# Nanobody mutants against a Klebsiella tail fiber assembly protein

The target is a tail fiber assembly protein from *Klebsiella pneumoniae*.

Target sequence: MNELKYFISVDSASYVNGMFIAFNEQDEAKYKTQELIELSQSVFESVGPDSIYADGAVKQGAPRITQLDATQASAIQASLTDAAMQSISVLQLKLLAGRTLTDSEKNKLNTTLDYIDAVAAIDVNSAPDIIWPLCDDVG

Starting nanobody, numbered sequentially along the chain: QVQLQESGGGLVQAGGSLRLSCAVSGIFLSLLNMYWYRQAPGKQRELVAIIPVFGSANYADSAKGRFTISRDNTKNTVYLQMDNLKPEDTAVYYCNADGGGTSYWGQGTQVTVSS

The two are predicted to dock like this:
Amino acid sequence: MNELKYFISVDSASYVNGMFIAFNEQDEAKYKTQELIELSQSVFESVGPDSIYADGAVKQGAPRITQLDATQASAIQASLTDAAMQSISVLQLKLLAGRTLTDSEKNKLNTTLDYIDAVAAIDVNSAPDIIWPLCDDVG
Amino acid sequence: QVQLQESGGGLVQAGGSLRLSCAVSGIFLSLLNMYWYRQAPGKQRELVAIIPVFGSANYADSAKGRFTISRDNTKNTVYLQMDNLKPEDTAVYYCNADGGGTSYWGQGTQVTVSS
Repeated sequence: MNELKYFISVDSASYVNGMFIAFNEQDEAKYKTQELIELSQSVFESVGPDSIYADGAVKQGAPRITQLDATQASAIQASLTDAAMQSISVLQLKLLAGRTLTDSEKNKLNTTLDYIDAVAAIDVNSAPDIIWPLCDDVG
Repeated sequence: QVQLQESGGGLVQAGGSLRLSCAVSGIFLSLLNMYWYRQAPGKQRELVAIIPVFGSANYADSAKGRFTISRDNTKNTVYLQMDNLKPEDTAVYYCNADGGGTSYWGQGTQVTVSS
């Protein structure tokens, strides 16, 4: 088979619960016999933990991911905080040196501090029902 | 910021084994579809294995029975165990991740299998 084919399965609530790549014609025939849903590559690559399949499309569903535990969540909370702190380390040094930040630098600092506060406020014991904040480090 | 860093490549004799690692930072490994690709000189990059966020690992025909992809969520690391290596397996191996519409790539690790 010269081209990979991409398939998903869904549960009774239409949440994606399986993802499959057909590397050959036997794989493809097997997945079609199981009546799995074929997707384009770009749509398949957009599937995440709370994706649903509805109206011929993959969409973001309400959060119900169950793959995380509190230990994994705590480790990621720490990693996200450390990375965010590192991304503003030069700005911290500029403030300590008494320099005035540009408007772009002030926005990055404040956005990153808000992100750090949101990450720190996460109750890791509510895993796997955690919604992680996003940080745009280029903004 | 999400980062993927591969390691474990090197030179090995045919019939030997290597274990590649992909350390993920900045995001939960368990939220991602994780892939191993490889690219030999003069060839197109090809998918070797996937361990999806949901379901069992899938393998390219060239890898079935010899390679095993696995994940350790506590170390936020994905592995590719490569057994019974052949000179045809010589390539740069790349870790790739996606989820929620965003894709991430590592820098690659060289695997060289001598006859």

All structures and binding effects here are computed, not measured.

## Mutant 1

The binder takes Pro52→Ile and Phe54→Asn in CDR2. Pro52 rests on target Met19, while Phe54 covers target Val16, Asn17, Gly18 and Pro49 and shares a backbone hydrogen bond with Met19.

My guess from the model is that the pair weakens binding. No reliable pose emerges, and losing proline's rigidity or the ring's nonpolar surface could be responsible.

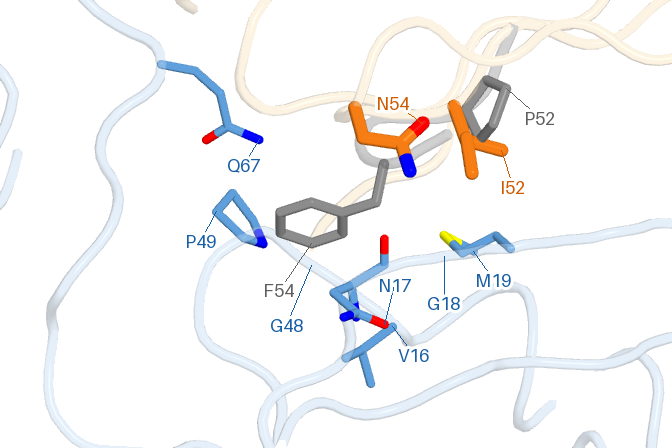
Phe54→Asn and Pro52→Ile overlaid on the earlier pose near target Val16, Met19 and Pro49, with old side chains gray, new ones orange and target residues blue. The close-ups each come from a single predicted structure, whose polar contacts are dashed; the description keeps to bonds found in a majority of the models.

## Mutant 2

Leu31→Arg and Asn33→Leu alter CDR1. Leu31 lies against target Pro49, and Asn33 touches target Met19 while hydrogen-bonding to the Val47 backbone.

With these mutations, the complex is predicted to form less readily. The binder's placement is uncertain, perhaps because leucine cannot replace asparagine's side-chain hydrogen bond.

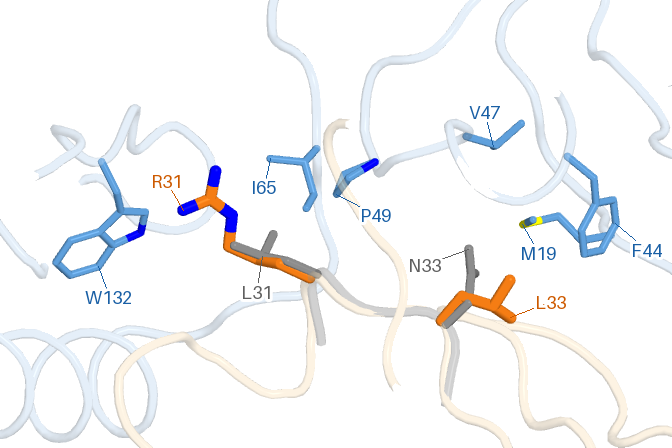
Asn33→Leu and Leu31→Arg overlaid on the earlier pose near target Met19, Val47 and Pro49.

## Mutant 3

The mutations are Tyr35→Val in CDR1 and Asp98→Ile in CDR3. Tyr35 grazes target Ile21, Phe44 and Glu45, and Asp98 presses against Glu45 despite their like charges.

Predicted affinity drops, and the model finds no convincing pose. Removing the repulsion should help, so the cost may lie in shrinking Tyr35 or placing isoleucine beside a charge.

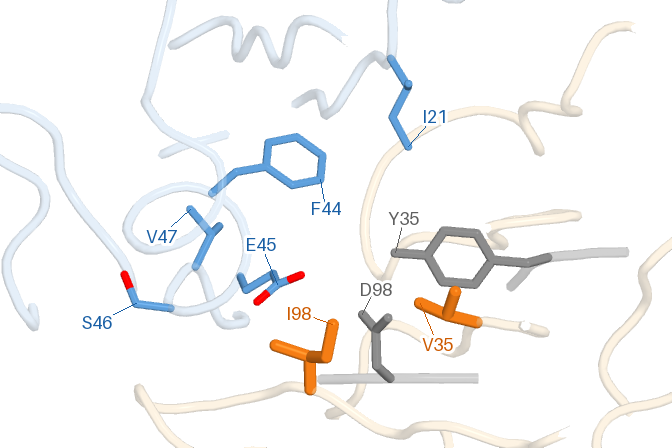
Asp98→Ile and Tyr35→Val near target Ile21, Phe44 and Glu45.

## Mutant 4

Phe28→Tyr changes a CDR1 ring that contacts target Ile76 and Trp132. Phe54→Leu changes the ring over target Val16, Asn17, Gly18 and Pro49.

Modelled engagement of the target intensifies, and this mutant becomes the incumbent. Tyr28 meets target Ala75 and Ile76, and Leu54 meets target Val16 and Met19, keeping the backbone bond. Binder Val53 now reaches target Gly48 and Pro49. The smaller leucine may let CDR2 settle closer, though Tyr28 could also contribute.

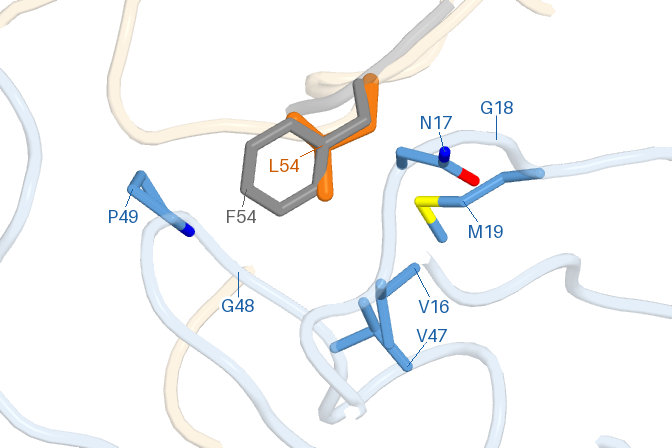
Phe54→Leu among target Val16, Met19, Gly48 and Pro49.

## Mutant 5

Asn33→Ser shortens the side chain that bonds to the target's Val47 backbone. Gly99→Asp replaces a CDR3 residue that brushes target Glu45.

The computed interaction is far weaker than the incumbent's, with no dependable pose. Serine may fall short of Val47, and aspartate may repel Glu45.

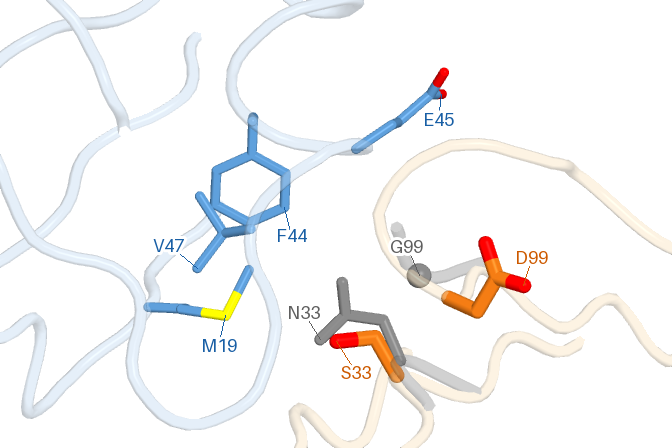
Asn33→Ser and Gly99→Asp overlaid on the earlier pose near target Met19, Glu45 and Val47.

## Mutant 6

Leu31→Trp and Asp98→Tyr introduce two aromatics. Leu31 now only skims target Pro49, while Asp98 still sits against target Glu45.

I expect much weaker binding from this pair. The model cannot place the binder with confidence, possibly because one or both rings lack room.

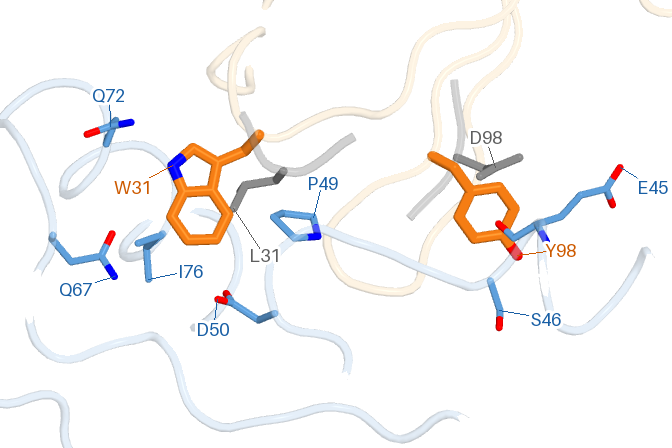
Asp98→Tyr and Leu31→Trp near target Glu45, Ser46 and Pro49.

## Mutant 7

CDR2 receives Pro52→Met, Val53→Phe and Tyr59→Trp. Pro52 contacts target Met19, Val53 lies on target Gly48 and Pro49, and Tyr59 lightly touches target Phe23.

The complex is predicted to form far less readily, and its geometry is unresolved. All three side chains grow, so crowding is plausible, as is a loop loosened by losing proline.

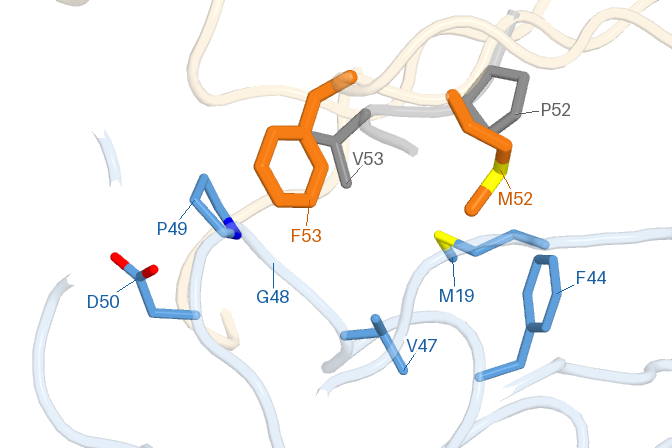
Val53→Phe and Pro52→Met overlaid on the earlier pose near target Met19, Gly48 and Pro49.

## Mutant 8

Leu54→Pro changes the residue on target Val16 and Met19. Gly100→Glu adds a charge in CDR3, where glycine just reaches target Ser46.

Computed affinity improves, making this the incumbent. The pose shifts, and Pro54 keeps both contacts and the backbone bond while adding target Asn17. Binder Val53 leaves target Gly48, and Glu100 finds no stable partner. Proline may stiffen the loop favorably, but the two effects are not separated.

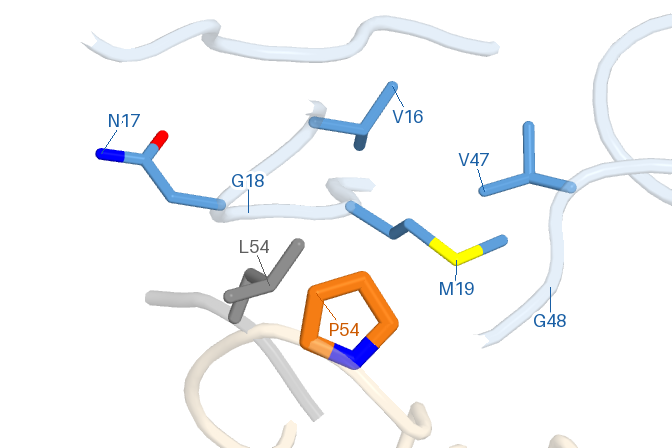
Leu54→Pro beside target Val16, Asn17 and Met19.

## Mutant 9

This mutant combines Pro54→Leu, Asp98→Ser and Thr102→Arg. Pro54 touches target Val16, Asn17 and Met19, Asp98 abuts target Glu45, and Thr102 in CDR3 has no lasting contact.

Predicted engagement strengthens, and all three mutations carry forward. Ser98 hydrogen-bonds to the target's Glu45 backbone, and Arg102 stays free. Leu54 spans target Val16, Met19 and Pro49, while binder Val53 regains target Gly48. Trading charge repulsion for a hydrogen bond is a likely, though unisolated, cause.

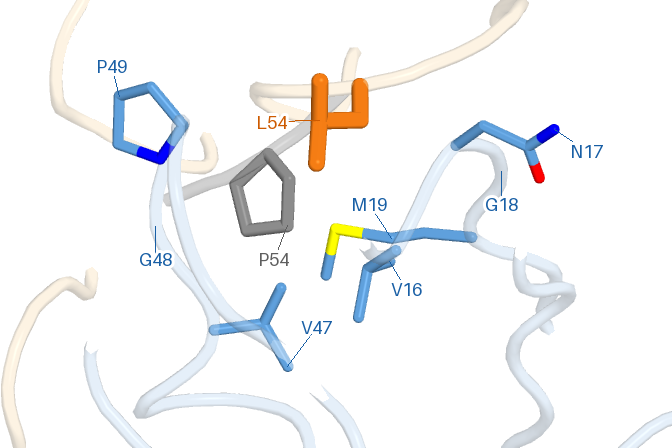
Pro54→Leu among target Val16, Met19 and Pro49.

## Mutant 10

Leu54→Val trims the side chain on target Val16, Met19 and Pro49. Asn58→Ile replaces a CDR2 residue that hydrogen-bonds to the target's Ile21 backbone.

The modelled interaction loses a great deal of strength, and no trustworthy pose remains. Since compact proline is tolerated at 54, I suspect the loss of Asn58, although valine's branching could also interfere.

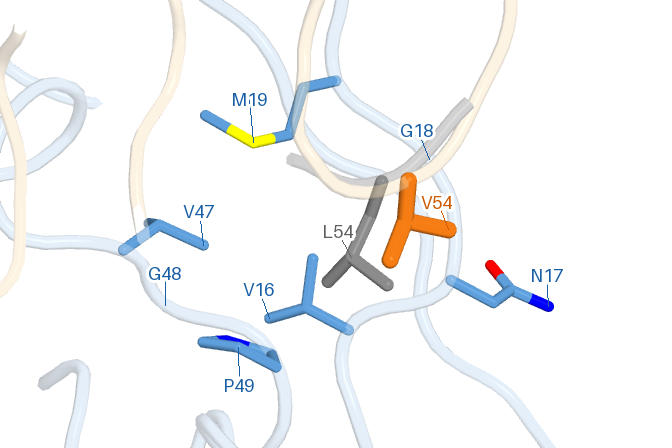
Leu54→Val overlaid on the earlier pose near target Val16, Met19 and Pro49.

## Mutant 11

Ser30→Glu and Asn33→Asp make CDR1 more acidic. Ser30 grazes target Pro49, Leu68 and Gln72, and Asn33 contacts target Met19 and the Val47 backbone.

My reading of the prediction is that binding weakens sharply. There is no credible pose. Aspartate resembles asparagine in shape but cannot donate a hydrogen bond, which may matter alongside the added charges.

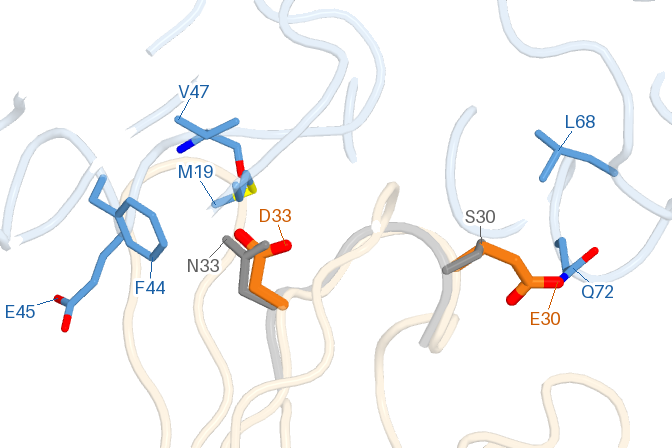
Asn33→Asp and Ser30→Glu overlaid on the earlier pose near target Met19, Val47, Leu68 and Gln72.

## Mutant 12

The mutations are Ala57→Pro in CDR2 and Glu100→Gly. Ala57 has no consistent target contact, and Glu100 now brushes target Ser46.

The complex is computed to form more readily, so this mutant takes over as incumbent. Pro57 stays clear of the target and Gly100 skims Ser46, so contacts do not explain the gain. A stiffer CDR2 or less negative charge near target Glu45 might.

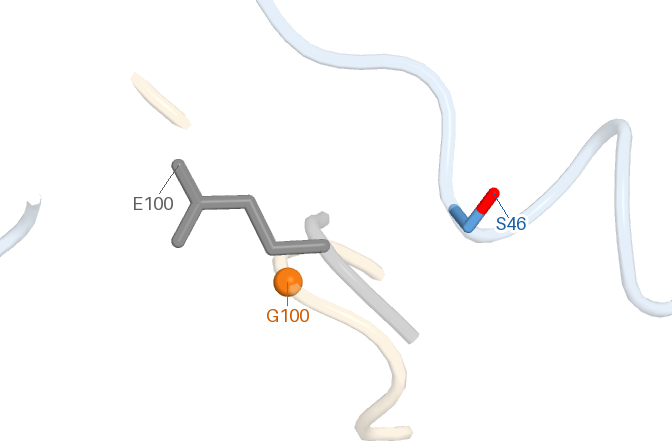
Glu100→Gly beside target Ser46.

## Mutant 13

Leu54→Gln puts a polar group over target Val16, Met19 and Pro49. Gly99→Arg replaces the glycine at the edge of target Glu45.

Predicted affinity is about unchanged, and the incumbent stays. Gln54 contacts target Val16, Asn17 and Met19, keeps the backbone bond and adds a hydrogen bond to the Pro49 backbone. Arg99 bonds to target Ser79, and binder Val53 reaches target Val47. The new bonds may only repay the cost of shedding water from polar groups.

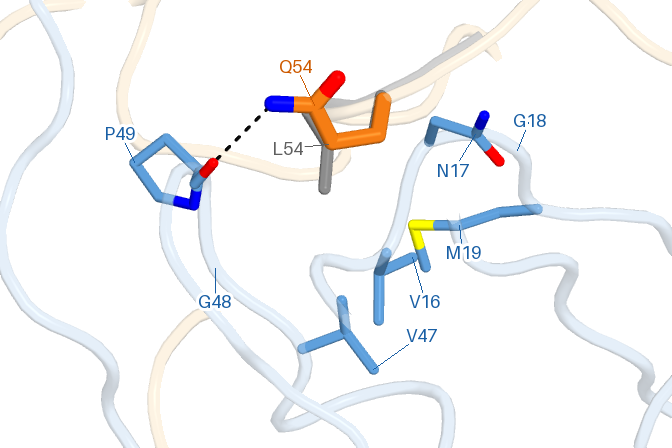
Leu54→Gln near target Val16, Asn17, Met19 and Pro49.

## Mutant 14

Gly99→Arg, next to target Glu45, is now paired with Leu54→Phe, over target Val16, Met19 and Pro49.

Modelled engagement wanes. Arg99 again bonds to target Ser79, binder Gly100 gains a backbone bond with target Ser46, and binder Arg102 touches target Gln86. Phe54 covers target Val16, Asn17, Gly18's neighbor Gly48 and Pro49, but loses both packing and the backbone bond with Met19. Only position 54 differs from mutant 13, so the ring is the likely liability.

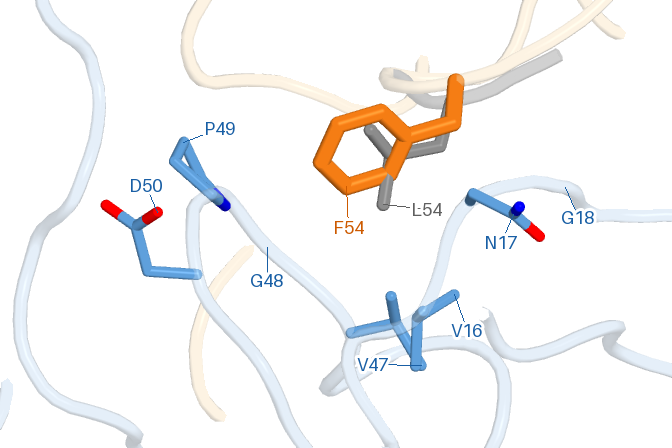
Leu54→Phe near target Val16, Asn17, Gly48 and Pro49.

## Mutant 15

CDR2 takes Ile50→Leu, Leu54→Trp and Tyr59→Phe. Ile50 sits on target Ile21 and Phe44, Leu54 on target Val16, Met19 and Pro49, and Tyr59 at the fringe of target Phe23.

The predicted interaction is weaker than the incumbent's. Leu50 and Phe59 keep their contacts. Trp54 touches target Val16, Asn17 and Pro49 and bonds to the Met19 and Pro49 backbones. Binder Asn58 and Gly99 gain bonds to the target's Met19 and Glu45 backbones, respectively. Like phenylalanine, however, tryptophan does not pack against Met19, which may contribute to the decline.

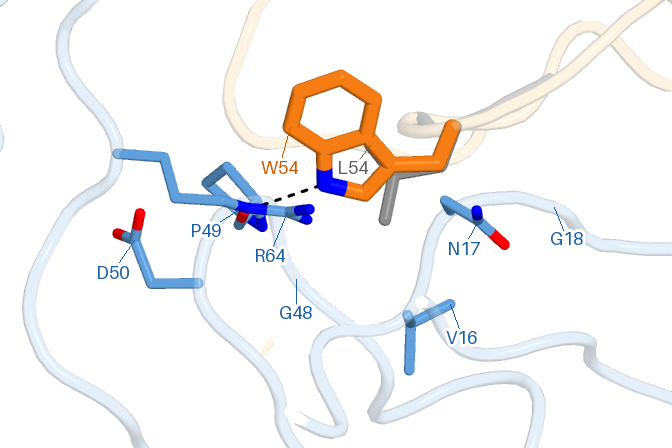
Leu54→Trp near target Val16, Asn17 and Pro49.

## The best design and what the target favors

Mutant 12 is the best overall, carrying Phe28→Tyr, Phe54→Leu, Ala57→Pro, Asp98→Ser and Thr102→Arg. It is predicted to bind far better than the start, with a confidently modelled interface.

Final sequence: QVQLQESGGGLVQAGGSLRLSCAVSGIYLSLLNMYWYRQAPGKQRELVAIIPVLGSPNYADSAKGRFTISRDNTKNTVYLQMDNLKPEDTAVYYCNASGGGRSYWGQGTQVTVSS

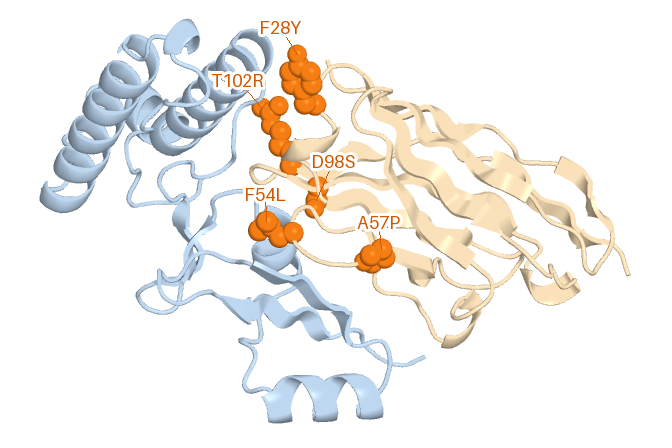
The whole final complex, with the target pale blue, the binder pale orange and side chains that differ from the start as orange spheres.

The predictions favor nonpolar coverage of the target strand around Met19 and Ile21 and its neighbors. Binder Leu47 and Ile50 meet target Ile21, Pro52 meets target Met19, Val53 meets target Gly48 and Pro49, and Ala60 meets target Phe23. Position 54 does best with a moderate side chain, such as leucine, that packs on target Met19 and preserves the backbone bond. Proline and glutamine also appear to fit.

Favored polar anchors are binder Asn33, Asn58 and a small, neutral Ser98, bonding to the target backbone at Val47, Ile21 and Glu45, respectively. At the periphery, binder Asp61 bonds to target Asn24, Lys64 pairs with target Asp27, and Tyr28 rests on target Ala75.

The predictions argue against aromatics at 54, an acid at 98 or 99 beside target Glu45, and replacing Asn33, Pro52 or Asn58, although each of these changes came with others. Extra hydrogen bonds do not by themselves bring better predicted binding.